Ranking minibinder variants against a Streptomyces polyketide cyclase

The target is a polyketide cyclase from Streptomyces, or possibly one domain of it. The site considered here combines helical surface with neighbouring loops and strands.

Target sequence: MEYTLPVNDPVAEDRVQLSRDELWTGLVAKATDPRPYVPAITECTVLSENPQGLVREIARDGDRFRETVVFDIGHRVSFRREDEKAVWTIDNVIDEDPTGALTLTFSGAFEREFAPSRLAAMRASMAETAARTLAVIRESAAA

The starting design is a helical minibinder of 63 residues: MEEVFSRFSKEFKERHLARYESERKKLKKKIRASGNSGRAKDLKRQLARLNGYISILRRLLRQ

Here is the predicted structure of the unmutated complex.
């Protein structure tokens, strides 16, 4: 599943216009401490880091798990969970539409199937998180 | 962002610093080429934020 939104919406003329590097820096901040961006996450601890990424431990809605995060600088942040409870890959991708305007895509790939109502709720949560992520990044840039 | 950058390895800090310095150079060229004061104002604001990131990374790398 995936959800894409424009970063610099022409209709919202009053909003701060973000560069690719500003958006990227915000996604790195989110990967390091997601709590301002994802309210359901109550704890995040970075367990290790290197030039290509990090490993983090997350507390979310009573579930505690680890994610391996991979950075493709300026382009993509990839979050991998692989344990007995769940296997997934979630991506945050900076791209461009056909006119060259910046877009942000959140996508998720899960190994097990979910009921249609569960999938709809998951997609809605992804959309809310993407919108909040941009809002937080814009606020940081405007300050 | 200081806390975020402080958790990076030395090598990762260096890679980000190099990228940001390169982008700053490009951004300065765009500002000099700008004939629109509104566009130049937004670009200058972006430059100020980028300078802040560079300053933080340089300070952390001196430690």

Every structure described here, and every gain, loss or tie, is a computational estimate rather than a measurement. Each round makes substitutions in the binder and compares the variant with the current lead, the best design up to that point.

Round 1. Problem: Hypothetically, would Val4→Leu make this binder worse at binding the target or better? Solution: Worse, by prediction. The substitution lengthens a hydrophobic side chain in the binder's first helix. Neither version can be placed reliably on the target, so contacts cannot explain the loss.

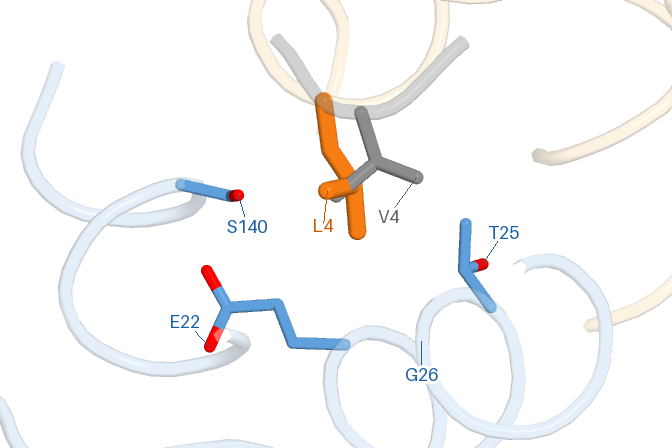
Val4→Leu near target Glu22, Thr25, Gly26 and Ser140, with the old side chain in gray, the new one in orange and target residues in blue. In every panel, a dashed line is a polar contact in that particular model; a bond that most other predictions lack is treated as absent in the text.

Round 2. Problem: Does Asp42→Tyr reduce the binder's affinity for the target? Solution: Yes, predicted affinity decreases. An aromatic ring replaces a small acid in the binder's third helix, but the binding arrangement is uncertain before and after, leaving the cause open.

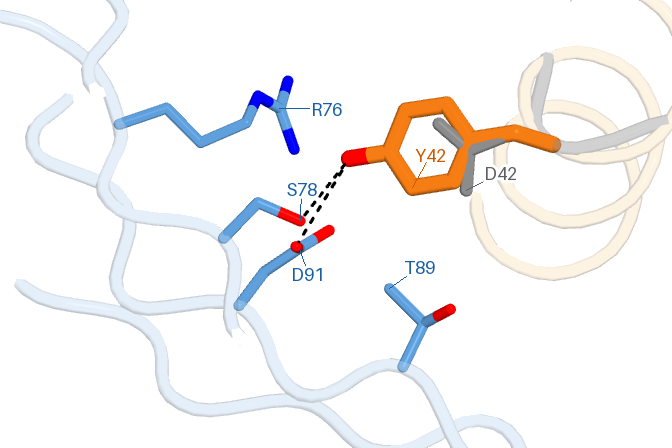
Asp42→Tyr with target Arg76, Ser78, Thr89 and Asp91.

Round 3. Problem: Would the Phe12→Val variant outcompete the current lead for the target? Solution: No, it is expected to lose. Valine is smaller and less suited to a helix, which might matter in the binder's second helix, though neither design gives a dependable complex to inspect.

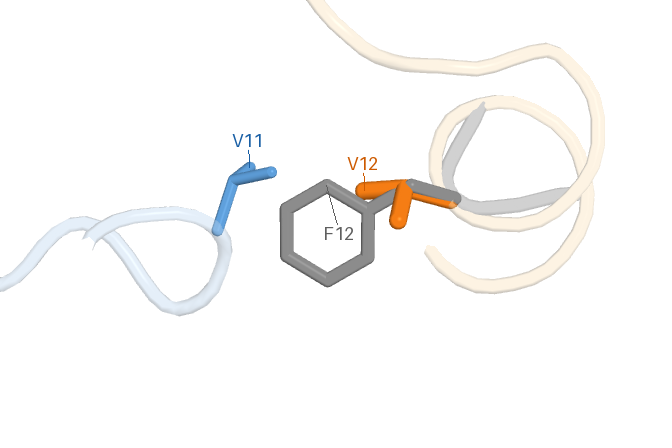
Phe12→Val with target Val11.

Round 4. Problem: So if I introduce His16→Ile, does binding go down? Solution: Yes, modelled binding drops. The binder's second helix trades a polar ring for a branched hydrocarbon. There are again no trustworthy contacts to compare, and the starting design remains the current lead.

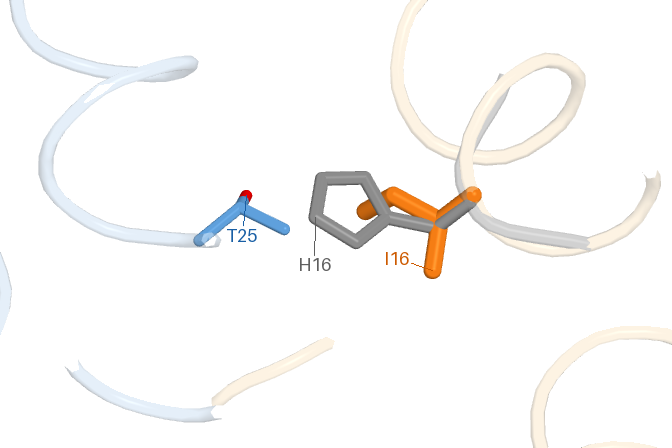
His16→Ile with target Thr25.

Round 5. Problem: Would Arg19→Phe make this binder worse or better? Solution: Far better, by prediction. The previously uncertain complex becomes well defined, with Phe19, on the binder's second helix, lying against target helix residues Arg20, Asp21 and Trp24 and loop residues Ile73 and Gly74. An aromatic ring probably suits the tryptophan and isoleucine surfaces better than a flexible, charged arginine, which could also be repelled by target Arg20. This variant becomes the current lead.

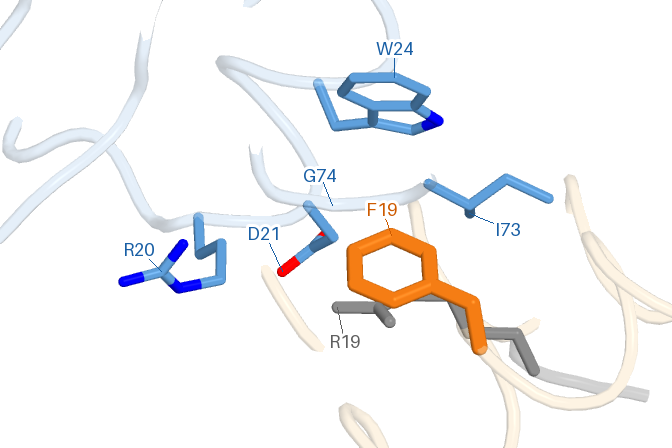
Arg19→Phe with target Arg20, Asp21, Trp24, Ile73 and Gly74.

Round 6. Problem: Do His16→Asn and Phe19→Val together reduce affinity? Solution: Yes, predicted affinity falls sharply. In the current lead, binder His16 hydrogen-bonds to target Trp24 and rests against target Ile73, both of which binder Phe19 also touches. The variant has no reliable placement. The smaller side chains may leave this shared patch poorly covered, but the loss cannot be assigned to either alone.

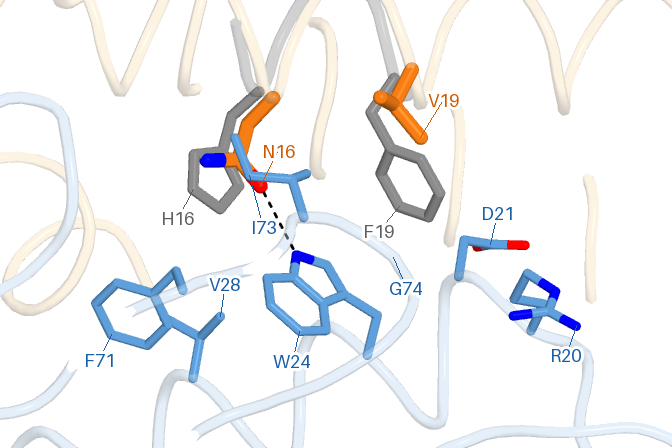
His16→Asn and Phe19→Val with target residues including Arg20, Asp21, Trp24 and Ile73.

Round 7. Problem: Would the Leu27→Arg variant outcompete the current lead? Solution: Yes, it is predicted to. Leu27, on the binder's second helix, makes no consistent target contact, whereas arginine forms a salt bridge with target Asp21. Pairing a long, positive side chain with that acid seems to outweigh the lost contact between binder Phe19 and target Arg20. The substitution is carried forward.

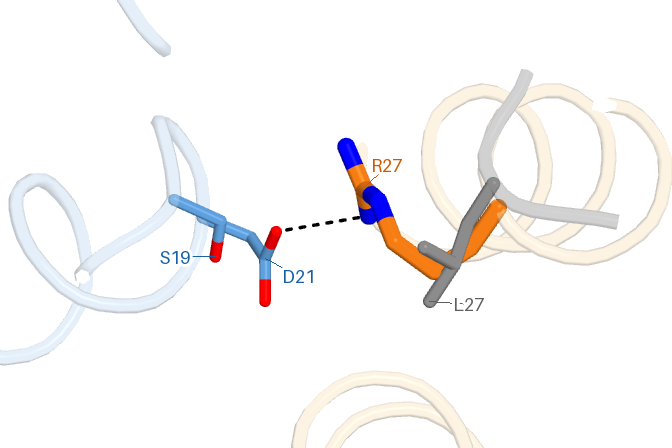
Leu27→Arg with target Ser19 and Asp21.

Round 8. Problem: If I introduce Arg39→Ala, does binding go down? Solution: No, computed binding holds about steady. Arg39, on the binder's third helix, leans on target loop residue Gln17. Alanine gives up that contact, while binder Phe19 regains target Arg20. The arginine's contact appears dispensable, and the current lead stays.

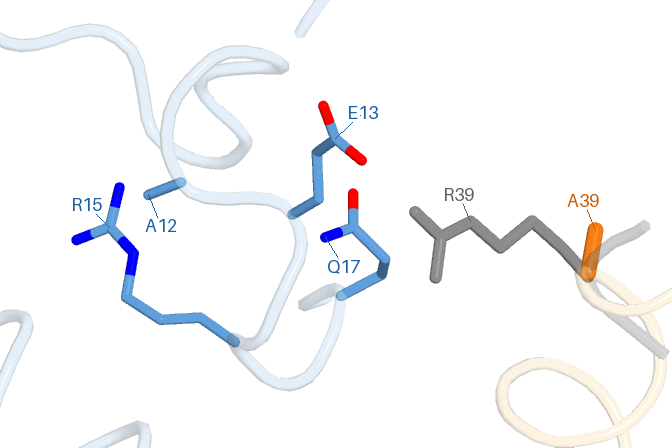
Arg39→Ala with target Ala12, Glu13, Arg15 and Gln17.

Round 9. Problem: Hypothetically, would Glu11→Leu with Arg49→Leu make binding worse or better? Solution: Far worse, the prediction says. In the current lead, binder Glu11 touches target Pro51, while Arg49, on the binder's third helix, hydrogen-bonds to the backbone of target Ser140, Ala141 and Ala143. The variant loses its well-defined position. A leucine side chain cannot make those bonds, which is a plausible cause, although the two substitutions are not tested separately.

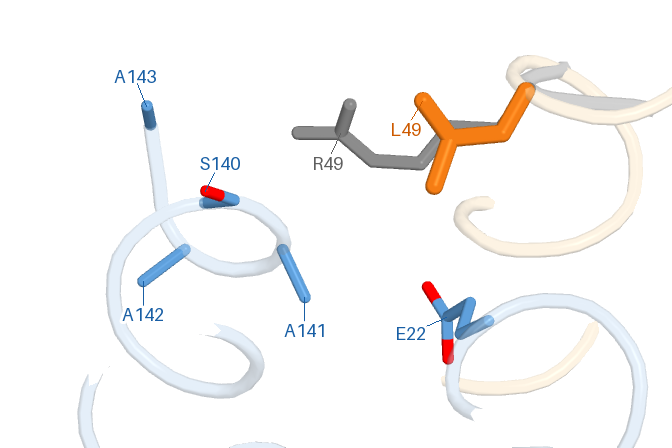
Arg49→Leu with target Glu22 and Ser140 through Ala143.

Round 10. Problem: Do Met1→Leu and Glu23→Lys reduce affinity? Solution: Yes, predicted affinity decreases greatly. Beforehand, binder Met1 touches target Thr25, and Glu23, on the binder's second helix, lies against the similarly charged target Asp21. Afterwards, no dependable complex emerges. Lysine looks like the better partner for an acid, so simple charge matching does not explain the result, and either substitution could be responsible.

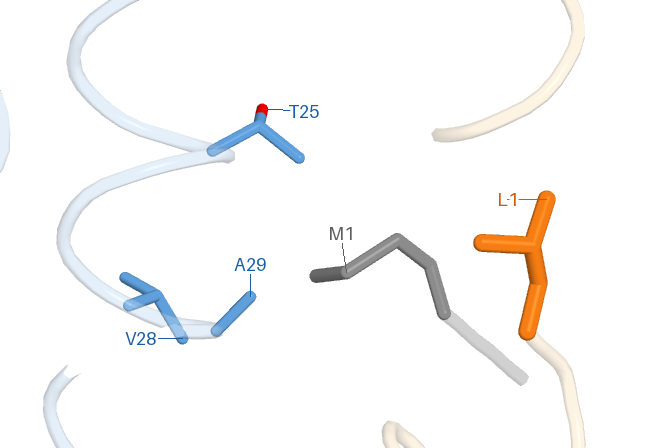
Met1→Leu with target Thr25, Val28 and Ala29.

Round 11. Problem: Would the Leu50→His variant outcompete the current lead? Solution: No, it is expected to lose by a wide margin. Leu50, on the binder's third helix, sits against target Asp21. Histidine keeps that contact and adds a hydrogen bond, so the contacts alone do not account for the loss. Its rigid ring may be awkward to accommodate here.

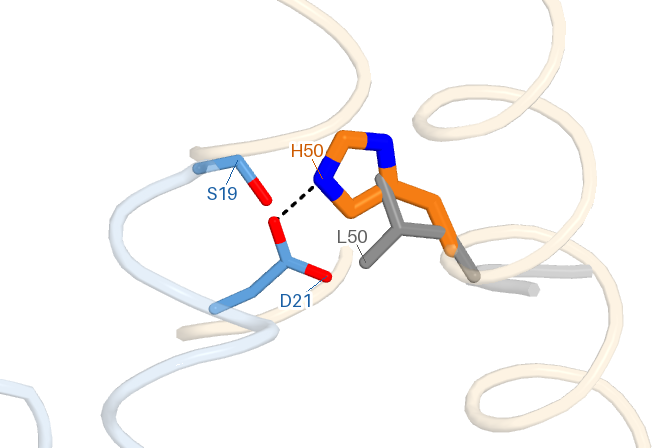
Leu50→His with target Ser19 and Asp21.

Round 12. Problem: So if I introduce Arg39→Gln, does binding go down? Solution: No, modelled binding stays about level. Like alanine, glutamine loses the contact with target Gln17, reinforcing the inference that binder position 39 contributes little. The substitution is not kept.

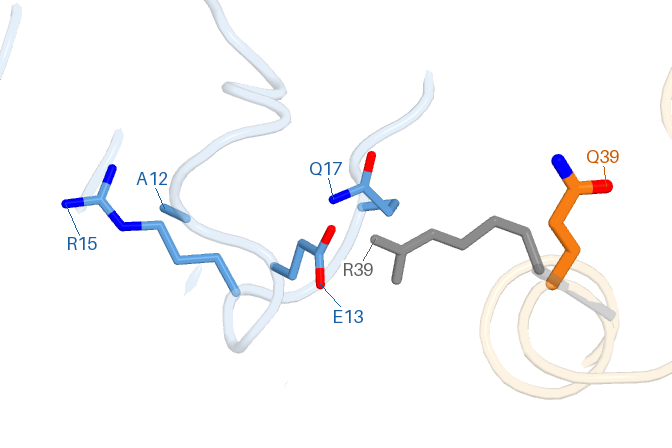
Arg39→Gln with target Ala12, Glu13, Arg15 and Gln17.

Round 13. Problem: Would Glu23→Asp make this binder worse or better? Solution: Worse, by prediction. Both acids lie against target Asp21, and aspartate adds a hydrogen bond to its backbone. The like charges remain close, however, and the shorter side chain may have less freedom to ease their repulsion.

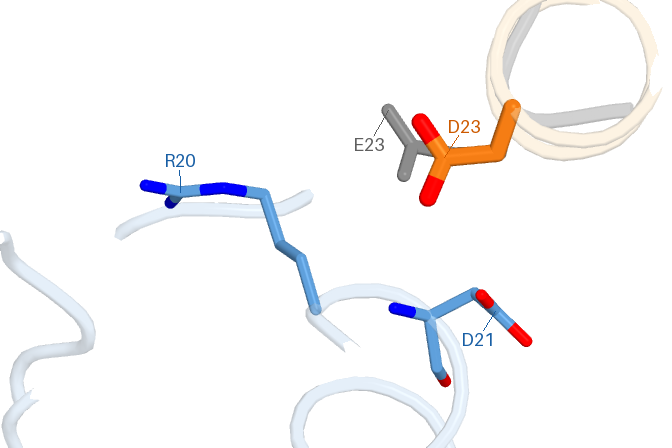
Glu23→Asp with target Arg20 and Asp21.

Round 14. Problem: Do Arg7→Lys and Asp42→Gln reduce affinity? Solution: No, predicted affinity seems steady. Either residue at binder position 7 only grazes target Glu49. Binder Asp42 hydrogen-bonds to the backbone of target Gln17, whereas glutamine merely brushes that loop. Binder Arg39 and Arg45 also let go of target Gln17, and Arg45 loses its salt bridge to target Glu22. In possible compensation, binder Gln46 gains a hydrogen bond to that acid and binder Phe19 regains target Arg20. The current lead stays.

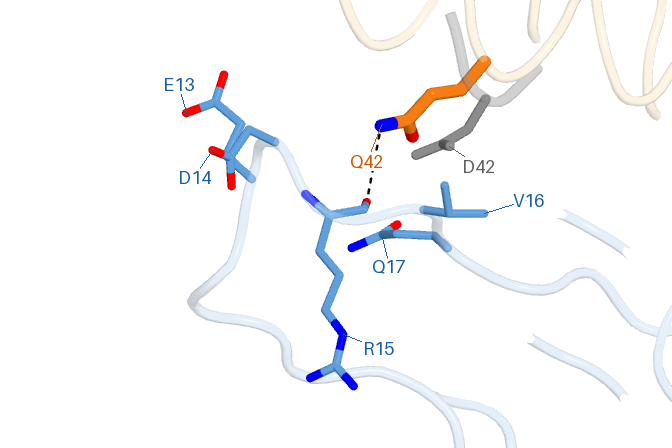
Asp42→Gln with target Glu13 through Gln17.

Round 15. Problem: Would the Leu50→Asn variant outcompete the current lead? Solution: Plausibly not; they are predicted to be evenly matched. Asparagine exchanges leucine's packing against target Asp21 for a hydrogen bond, and binder Phe19 again reaches target Arg20. Polarity alone is therefore unlikely to explain histidine's poor showing. Leucine is retained.

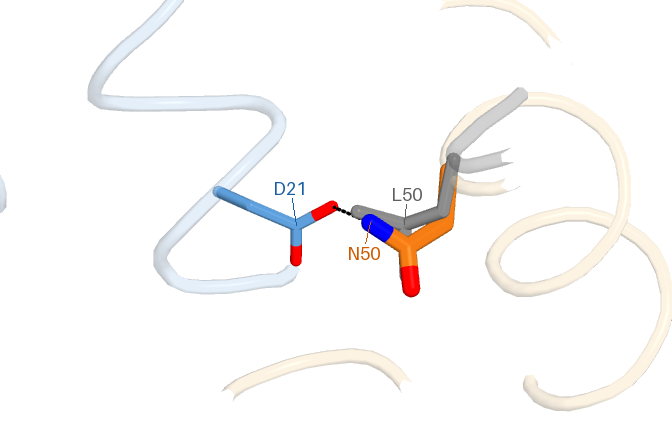
Leu50→Asn with target Asp21.

Round 16. Problem: If I introduce Phe12→Leu and Asp42→Gln, does binding go down? Solution: No, computed binding goes up. Binder Phe12 touches target Pro51, Gln52, Gly53, Phe71 and Ile73, of which leucine keeps only Gly53 and Phe71. Nearby, though, binder Phe8 now meets target Phe71, and binder Ser9 hydrogen-bonds to the backbone of target Asn50, suggesting that the slimmer side chain lets its neighbours settle in. Binder Gln42 preserves the backbone bond to target Gln17 and adds contact with target Val16. Binder Arg45 loses its links to target Gln17 and Glu22, and binder Gln46 leaves target Ser19. Neither substitution is tested alone, so the credit belongs to the pair, and both are carried forward.

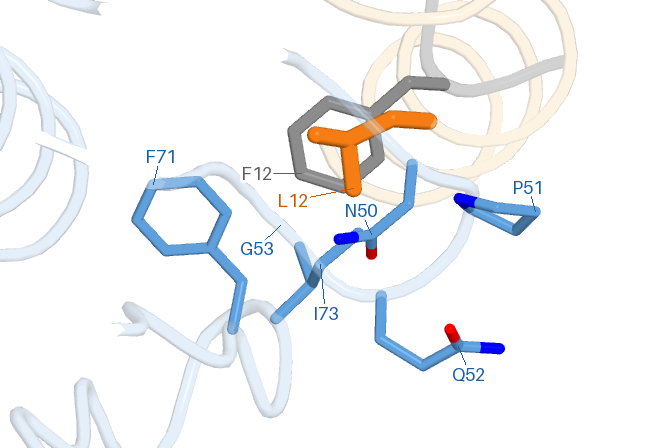
Phe12→Leu with target Asn50 through Gly53, Phe71 and Ile73.

Round 17. Problem: Hypothetically, would Leu50→Val make binding worse or better? Solution: Neither, by prediction. Valine still rests against target Asp21, so a smaller hydrocarbon apparently suffices. Binder Arg15 loses a hydrogen bond to the backbone of target Phe71, and binder Gln42 leaves target Val16, without evident cost. The current lead is unchanged.

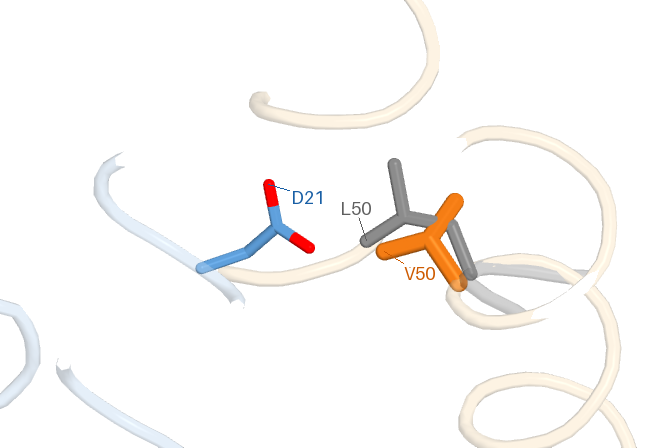
Leu50→Val with target Asp21.

Round 18. Problem: Does Arg7→His reduce affinity? Solution: No, predicted affinity is about the same. Arg7, on the binder's first helix, touches target strand residue Val46, and histidine reaches target Thr32 as well. Binder Val4 gains contact with target Val28, while binder Arg15 loses its bond to target Phe71. These shifts may offset one another, and arginine stays.

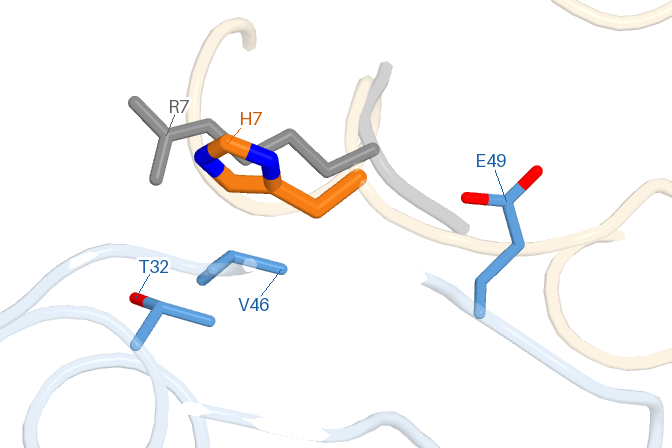
Arg7→His with target Thr32, Val46 and Glu49.

Round 19. Problem: Would the Gly38→Ala variant outcompete the current lead? Solution: Plausibly not; the prediction has them about even. Alanine generally favors a helix more than glycine does, but neither residue makes lasting target contact from this spot in the binder's third helix. The substitution is not kept.

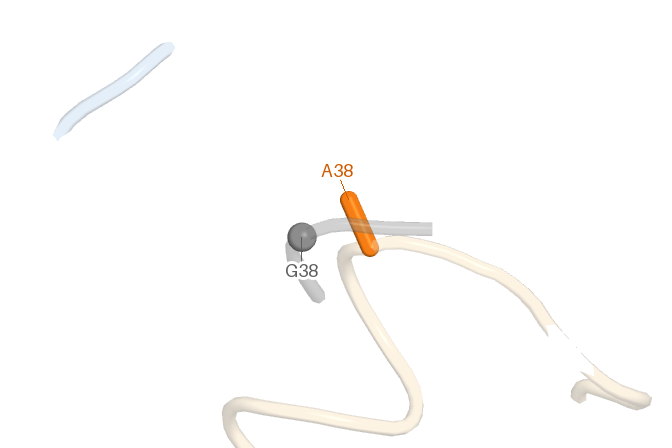
Gly38→Ala, with no target residue close enough to be drawn.

The best design overall is the lead from round 16, which carries Phe12→Leu, Arg19→Phe, Leu27→Arg and Asp42→Gln. It has a confidently modelled interface and is predicted to bind far better than the starting design.

Final sequence: MEEVFSRFSKELKERHLAFYESERKKRKKKIRASGNSGRAKQLKRQLARLNGYISILRRLLRQ

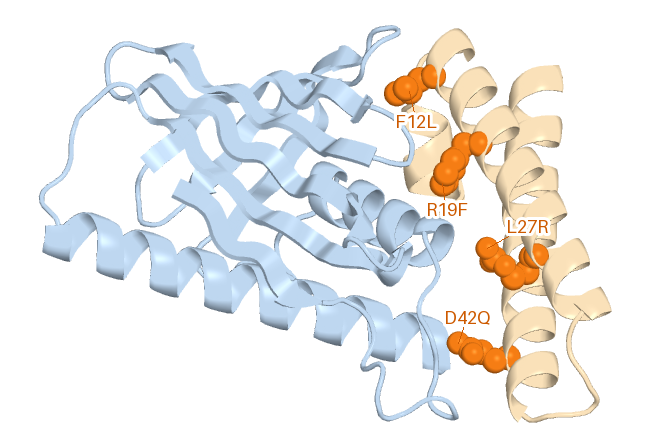
The whole final complex, with the target in pale blue, the binder in pale orange and the side chains that differ from the start as orange spheres.

What does this target want from a binder? Above all, the predictions favor phenylalanine at binder position 19, covering target Trp24 and Ile73, with binder His16 hydrogen-bonding alongside it. They also favor a long, positive side chain at binder position 27, where arginine pairs with target Asp21. Binder Leu12 and Gln42 are favored together, the first offering a medium-sized hydrophobic group to target Gly53 and Phe71, the second a hydrogen bond to the backbone of target Gln17. Binder Arg49 looks worth preserving for its bonds to the end of the target chain and its salt bridge to target Glu22, although its contribution is never isolated.

Binder positions 7, 38 and 39 appear tolerant of the substitutions tried, and position 50 accepts leucine, valine or asparagine. The predictions argue against histidine at binder position 50, aspartate at 23, and the paired substitutions tried at 16 and 19, 11 and 49, and 1 and 23. Around target Asp21 in particular, an added hydrogen bond is not enough to improve predicted binding; the shape and charge of the side chain seem to matter more.